Q: An arginine on a loop of the target, the L-amino acid N-acetyltransferase AaaT, faces acidic side chains on a 74-residue minibinder. How are replacements in that binder judged?

The target sequence is: MKEETLPGEAALDDRITLRALESSDMDAFADIMSLPGVRRGTLSVGYRRPGELKAWYERRLKSGVSVCATIGGRVVGHAGLEVQRHSRAHCAYLGLAVHDAYHGRGVGSALLQGLIDSADASLGLRRIELTVFCDNAPAIALYRKFGFVEEGRSRGFALRDGILADVLHMARLVDAPRLQTI

The starting binder is: SKKTKEEIAREYQSLRAQMVDLQDQLDEAEASGASKAKIKEIKRQLQALLPKLEEAFGDPFAEILANRDKKEYQ

This is the structural model for those sequences.
Amino acid sequence: MKEETLPGEAALDDRITLRALESSDMDAFADIMSLPGVRRGTLSVGYRRPGELKAWYERRLKSGVSVCATIGGRVVGHAGLEVQRHSRAHCAYLGLAVHDAYHGRGVGSALLQGLIDSADASLGLRRIELTVFCDNAPAIALYRKFGFVEEGRSRGFALRDGILADVLHMARLVDAPRLQTI
Amino acid sequence: SKKTKEEIAREYQSLRAQMVDLQDQLDEAEASGASKAKIKEIKRQLQALLPKLEEAFGDPFAEILANRDKKEYQ
């Protein structure tokens, strides 16, 4: 049985749309960050109380930017940059999470492209860096596609399901001068 | 009224620079043992910038995506 929507939206029901994360998204953001696959694939998030979400959102406004991906108006993913300070002010750390049920649909690629485009336009960053579990081949392939290069590995960096897990450090440099020995 | 992509980016960058400057002032004040009143005032100014940053980033991102979608679909 076909479901009918307003004519202006019918052709784009599965289209990924990007926008800035807003304070009104905090419940949807918390739901994503609580999902088993997201928690297993990231280092820090579980459930959060309402006050913690507000504080997190305000900290992100101070330290960087966040975008979300929607499908049919539903928030299905998040990516953010945390801009560093002082001698590292040209850098940001990247975090990315996709709703467990929406893997394999291009959400990660859309988020990463939108975040990079926004950063290039708005932040003047010359380096974006991240950590990713070494066994996360899909994420590593995604980051390589967008120009991230491996820079190192930290052994036993986290416990995951009771097992020590290694992470890969990756970075993308944009408009960086040629590296020169001093 | 419509702002250009460049005007949107410049407005956000200016607010971002103000935020960074206040964060640096706060770090210096805390490290040097400045008065609680001075630290509180810097924190108040940081808090006042948050809604301006939120509004300015939302606008630039929305405009960048709107323009990208038009161009990249061709």
């Amino acid at each position: 049985m076909k479901e009918e929507t307003l004519p202006g939206e019918a052709a784009l029901d599965d289209r990924i749309t990007l926008r800035a994360l807003e304070s009104s998204d905090m419940d949807a953001f918390a739901d994503i960050m609580s999902l088993p696959g997201v928690r297993r694939g990231t280092l820090s998030v579980g459930y959060r109380r309402p006050g913690e979400l507000k504080a997190w959102y305000e900290r992100r406004l101070k330290s960087g930017v966040s975008v979300c991906a929607t499908i049919g108006g539903r928030v299905v993913g998040h990516a953010g940059l945390e801009v560093q300070r002082h001698s590292r002010a040209h850098c940001a750390y990247l975090g990315l999470a996709v709703h467990d049920a929406y893997h394999g649909r291009g959400v990660g690629s859309a988020l990463l492209q939108g975040l990079i485009d926004s950063a290039d336009a708005s932040l003047g960053l010359r380096r974006i860096e991240l950590t990713v579990f070494c066994d996360n081949a899909p994420a590593i392939a995604l980051y390589r596609k967008f120009g991230f290069v491996e820079e190192g590995r930290s052994r036993g960096f986290a416990l995951r399901d009771g097992i020590l897990a290694d992470v890969l450090h990756m970075a993308r440099l944009v408009d960086a001068p040629r590296l020169q020995t001093i | 009224s419509k702002k250009t992509k460049e005007e949107i980016a410049r407005e956000y960058q200016s607010l971002r620079a103000q935020m960074v400057d206040l964060q640096d002032q706060l770090d210096e004040a805390e490290a040097s043992g400045a008065s609680k009143a001075k630290i509180k005032e810097i924190k108040r100014q940081l808090q006042a910038l948050l809604p301006k940053l939120e509004e300015a980033f939302g606008d630039p991102f929305a405009e960048i995506l709107a323009n990208r979608d038009k161009k990249e679909y061709q």

A: Each variant is compared with the template, meaning the best design so far. Both the structures and the effects of each replacement are computed, not measured.

Q: Binder Leu46, in the second helix, has no steady contact with the target. Does L46I cost us anything in binding?

A: No, it brings a large predicted gain. Ile46 rests against target Lys62. Isoleucine branches closer to the backbone than leucine, which may place its carbons better against the lysine's nonpolar stem. This variant becomes the template.

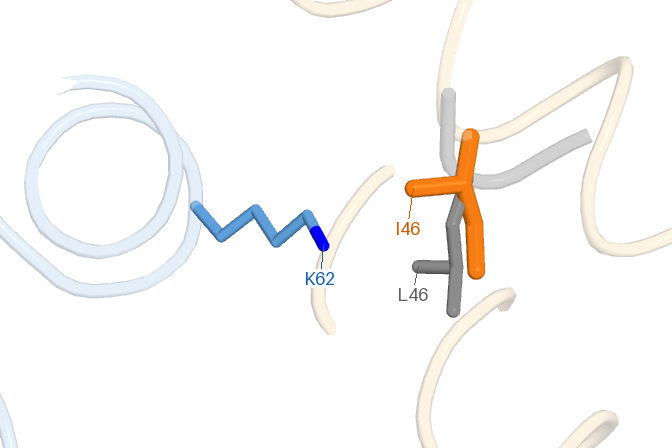
L46I beside target Lys62, with the old side chain gray, the new one orange and the target blue. These views use one predicted model apiece and draw its polar contacts as dashes; the text goes by what most predictions agree on, which may be fewer bonds.

Q: Binder Pro60, in the same helix, also lacks a steady contact. Is P60I likely to make the binder stickier?

A: Yes, it is predicted to be stickier. Ile60 meets target Ser122, and binder Ile64 now reaches target Asp117 and Ser118. Proline cannot donate a backbone hydrogen bond, so replacing it may help the helix settle while adding nonpolar surface. P60I is carried forward.

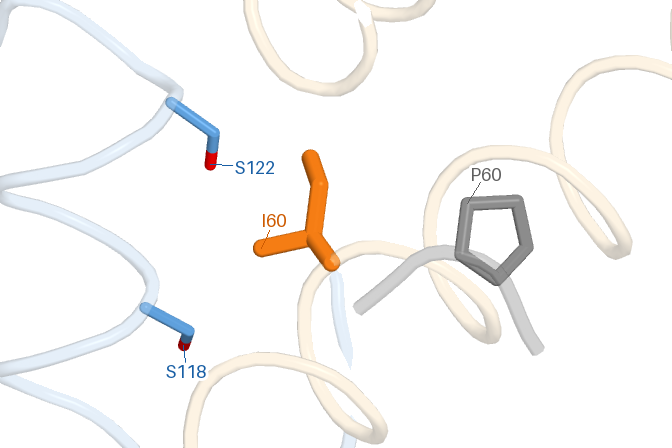
P60I near target Ser118 and Ser122, with the old binder laid onto the new pose.

Q: Further along, binder Leu65 lies against target Leu18. With L65Q, would binding suffer?

A: No, it is expected to hold steady. Gln65 only grazes Leu18, while binder Tyr12 picks up target Ser122. The leucine's contact apparently contributes little, or its loss is offset. The template keeps Leu65.

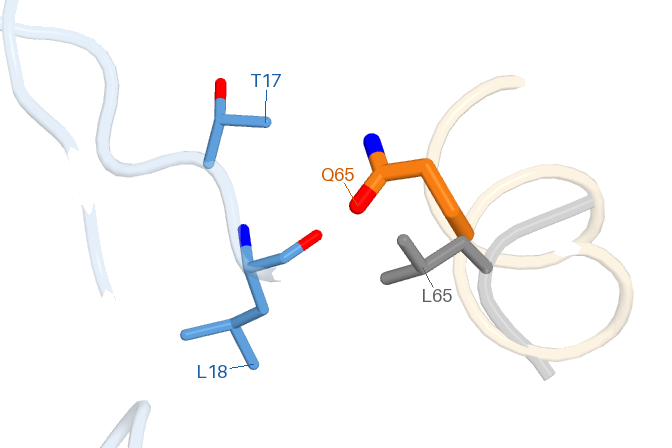
L65Q with target Thr17 and Leu18.

Q: Binder Phe57, in the second helix, touches target Ala20, Val65 and Val67, and binder Leu65 still touches target Leu18. Is a variant with both F57I and L65Q a better binder than the template?

A: Yes, it is the better binder in the predictions. Ile57 keeps only target Val65, while binder Phe61 shifts from target Leu18 and Gly114 onto Ala20 and Val65. Binder Ile60 gains target Ser118. Gln65 meets target Thr17 and hydrogen-bonds to the Leu18 backbone.

Since L65Q alone changes little, F57I seems to make the difference, perhaps by leaving room for Phe61, though the glutamine may help in this new arrangement. Both replacements enter the template.

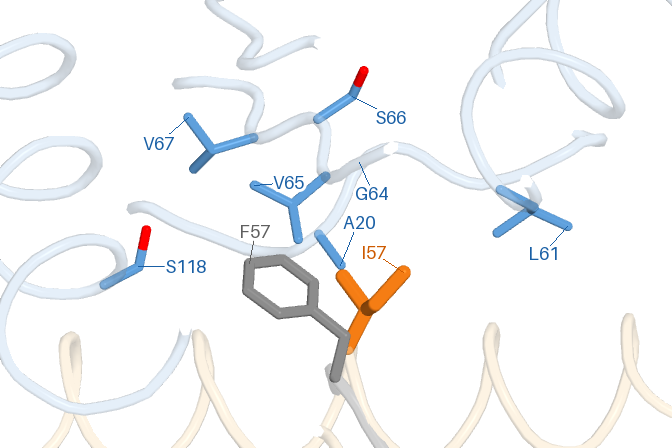
F57I among target residues including Ala20, Val65, Val67 and Ser118.

Q: In the first helix, binder Asp24 forms a salt bridge with that loop arginine, target Arg85. Does D24G cost any binding?

A: There is no predicted cost. Gly24 hardly reaches Arg85, so the bridge seems dispensable, possibly because water competes for such charges. The template is unchanged.

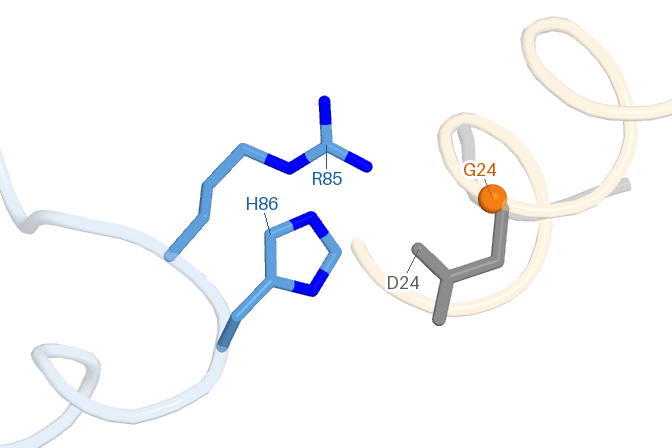
D24G with target Arg85 and His86.

Q: Binder Leu50, in the second helix, sits against Glu58, Leu61 and Lys62 on a target helix. Is L50V likely to make the binder stickier?

A: No, predicted binding is about the same. Val50 keeps Leu61 and Lys62 but loses Glu58, and binder Gln47 gains a hydrogen bond to Lys62. A smaller nonpolar side chain appears sufficient. Leu50 stays.

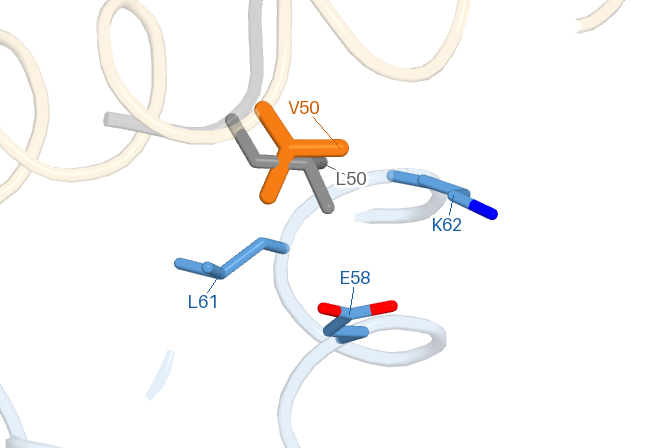
L50V with target Glu58, Leu61 and Lys62.

Q: Binder Arg16, in the first helix, hydrogen-bonds to the backbone of target Lys62 and touches Ser63. Would binding suffer with R16L?

A: No, modelled binding holds steady. Leu16 contacts target Ser63 and Val83, and binder Gln23 reaches target Lys62. The added packing may make up for the lost hydrogen bond. The template retains Arg16.

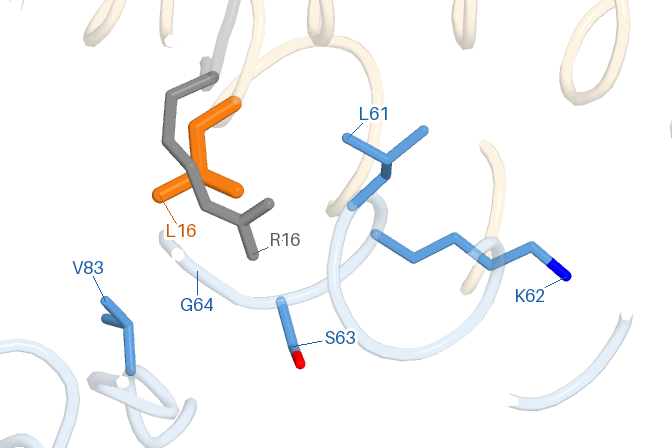
R16L near target Lys62, Ser63 and Val83.

Q: One turn away, binder Tyr12 leans on target Val65 and Leu123. Does the Y12R variant bind better than the template?

A: No, it is predicted to be a poorer binder. Arg12 hydrogen-bonds to target Ser122 but gives up the nonpolar contacts. Binder Ala9 and Gln13 lose their hold on Ser122, and binder Ile64 leaves target Gly114. A charged side chain probably covers this greasy patch less well than an aromatic ring. Tyr12 stays.

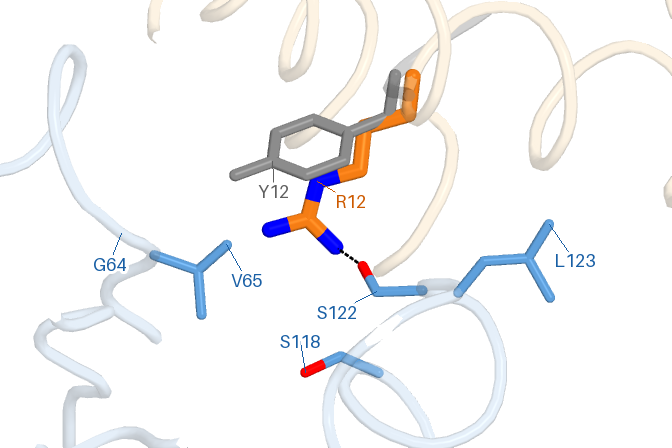
Y12R near target Val65, Ser122 and Leu123.

Q: Back at binder Asp24, paired with target Arg85, does D24Y cost us anything?

A: No, computed binding holds. Tyr24 finds no lasting partner on the target. Together with the glycine variant, this suggests that the position contributes little. The template keeps Asp24.

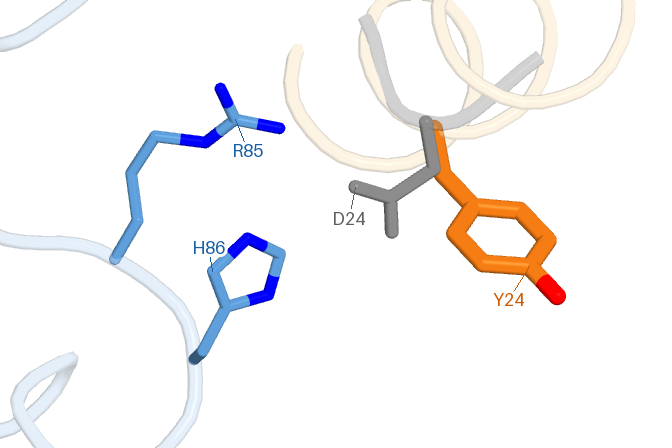
D24Y with target Arg85 and His86.

Q: Binder Asp27, in the first helix, also forms a salt bridge with target Arg85. Is D27E likely to make the binder stickier?

A: No, the prediction is essentially unchanged. Glu27 makes the same bridge, and the flexible side chains presumably absorb the extra length. Asp27 stays.

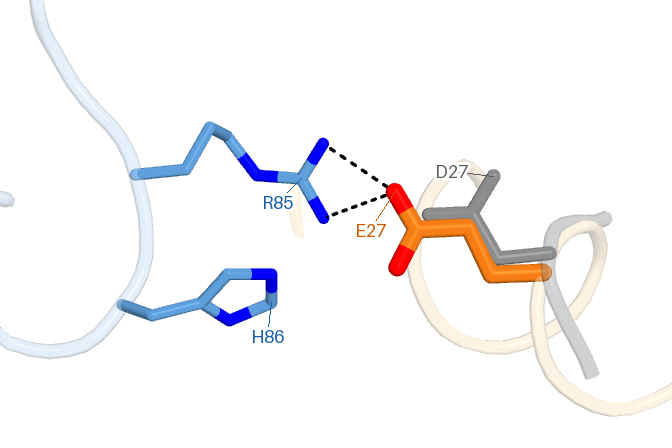
D27E with target Arg85 and His86.

Q: Binder Gln65 touches target Thr17 and hydrogen-bonds to the Leu18 backbone. Nearby, binder Arg68 hydrogen-bonds to the backbone of target Ile16 and lies against Leu18. Would binding suffer with Q65N and R68I together?

A: Yes, it is predicted to suffer. Asn65 keeps its backbone bond and both new residues touch Leu18, but the Thr17 contact and Ile16 bond disappear. Binder Ile64 also loses target Gly114. Asparagine's shorter reach and isoleucine's lack of a side-chain donor could each matter, and this variant cannot separate them. Neither is kept.

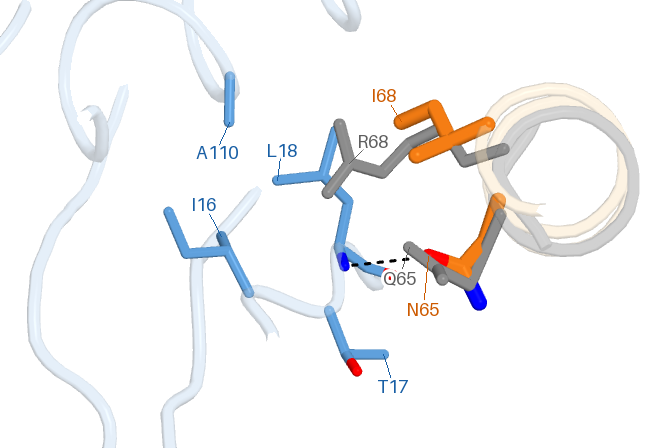
Q65N and R68I with target Ile16, Thr17, Leu18 and Ala110.

Q: Binder Gln47, in the second helix, just brushes target Glu58 and Lys62. Is the Q47R variant a better binder?

A: No, it is predicted to be on par with the template. Arg47 makes no stable contact despite the nearby glutamate, so its charge probably stays in solvent. Gln47 remains.

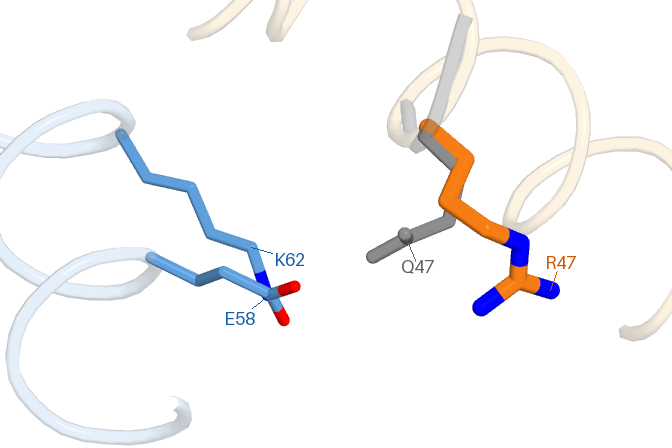
Q47R with target Glu58 and Lys62.

Q: In the second helix, binder Glu54 hydrogen-bonds to target Tyr57 and rests against it and Leu61, while binder Glu72 skims target Arg15. Do E54S and E72S together cost any binding?

A: No cost is predicted. Ser54 keeps only Leu61, and Ser72 has no steady contact. The contacts do not explain why losing Tyr57 is tolerated. The template keeps both glutamates.

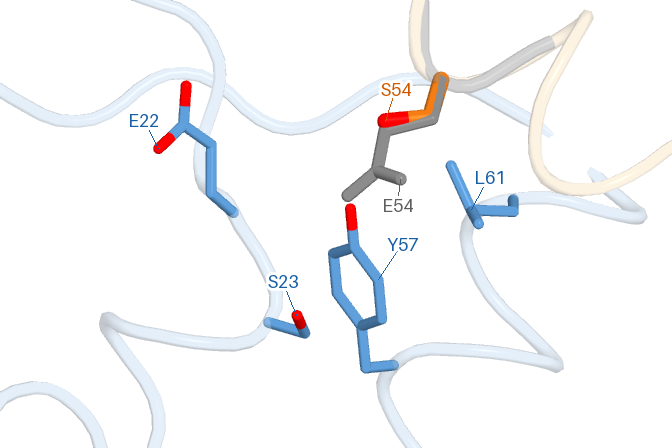
E54S with target Glu22, Ser23, Tyr57 and Leu61.

Q: Returning to binder Leu50, against target Glu58, Leu61 and Lys62, is L50F likely to make the binder stickier?

A: No, expected binding is about the same. Phe50 touches the same residues, and binder Leu53 gains target Leu61. With valine also tolerated, this looks like an open surface that accepts several nonpolar sizes. Leu50 stays.

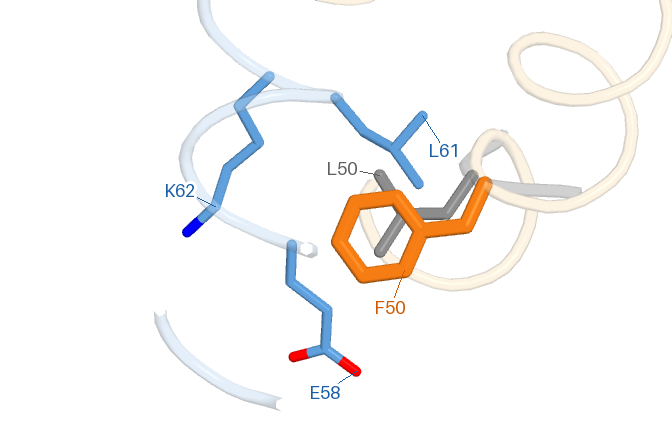
L50F with target Glu58, Leu61 and Lys62.

Q: Binder Arg16 bonds to the target's Lys62 backbone and touches Ser63, while binder Val20, a turn along, scarcely reaches target Arg85. Would binding suffer with R16F and V20T?

A: No, it is predicted to hold steady. Phe16 meets target Ser63 and Val83, and Thr20 has no lasting contact. Binder Gln23 now lies against target Lys62 and hydrogen-bonds to its backbone, perhaps taking over the arginine's role. Neither replacement is carried forward.

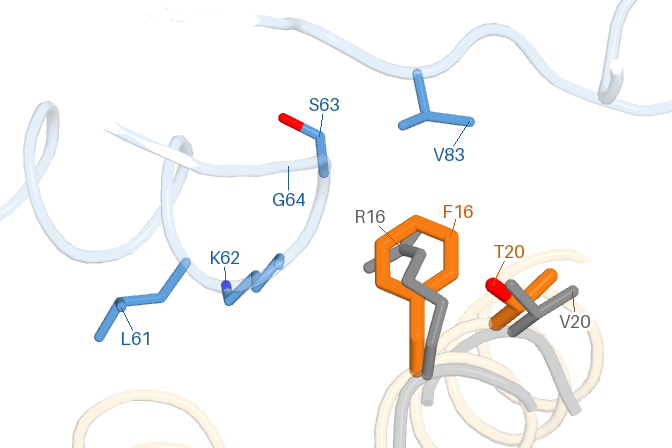
R16F and V20T, with target residues including Lys62, Ser63 and Val83.

Q: Which design ranks highest overall?

A: The one carrying L46I, F57I, P60I and L65Q. It is predicted to bind far better than the start, and its interface is modelled with confidence.

Its sequence is: SKKTKEEIAREYQSLRAQMVDLQDQLDEAEASGASKAKIKEIKRQIQALLPKLEEAIGDIFAEIQANRDKKEYQ

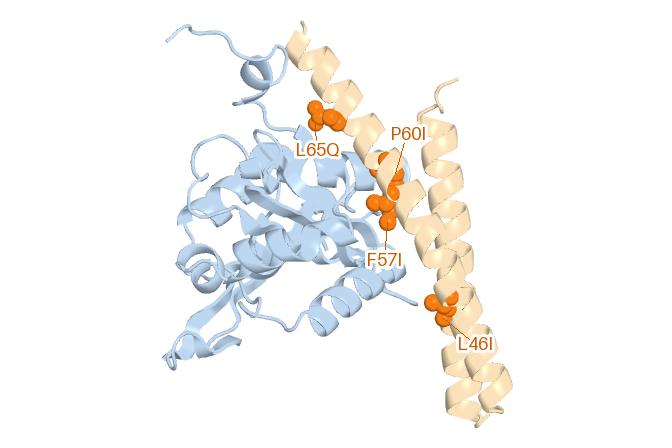
The final complex, with the target pale blue, the binder pale orange and the side chains that differ from the start as orange spheres.

Q: What does this target want from a binder?

A: The predictions favor isoleucine at binder position 46 against target Lys62, at 57 against target Val65, and at 60 against target Ser118 and Ser122. In the favored arrangement, binder Phe61 covers target Ala20, Val65 and Val67, and binder Tyr12 covers target Val65 and Leu123. Long polar side chains, binder Gln65 and Arg68, reach the target backbone at Leu18 and Ile16.

Binder position 50 accepts small or large nonpolar residues, and the replacements at 16, 20, 24, 27, 47, 54 and 72 make little predicted difference, even when a salt bridge to target Arg85 is lost. The predictions argue against leucine at binder position 46, proline at 60, arginine at 12, shortening 65 and 68 together, and probably a bulky ring at 57.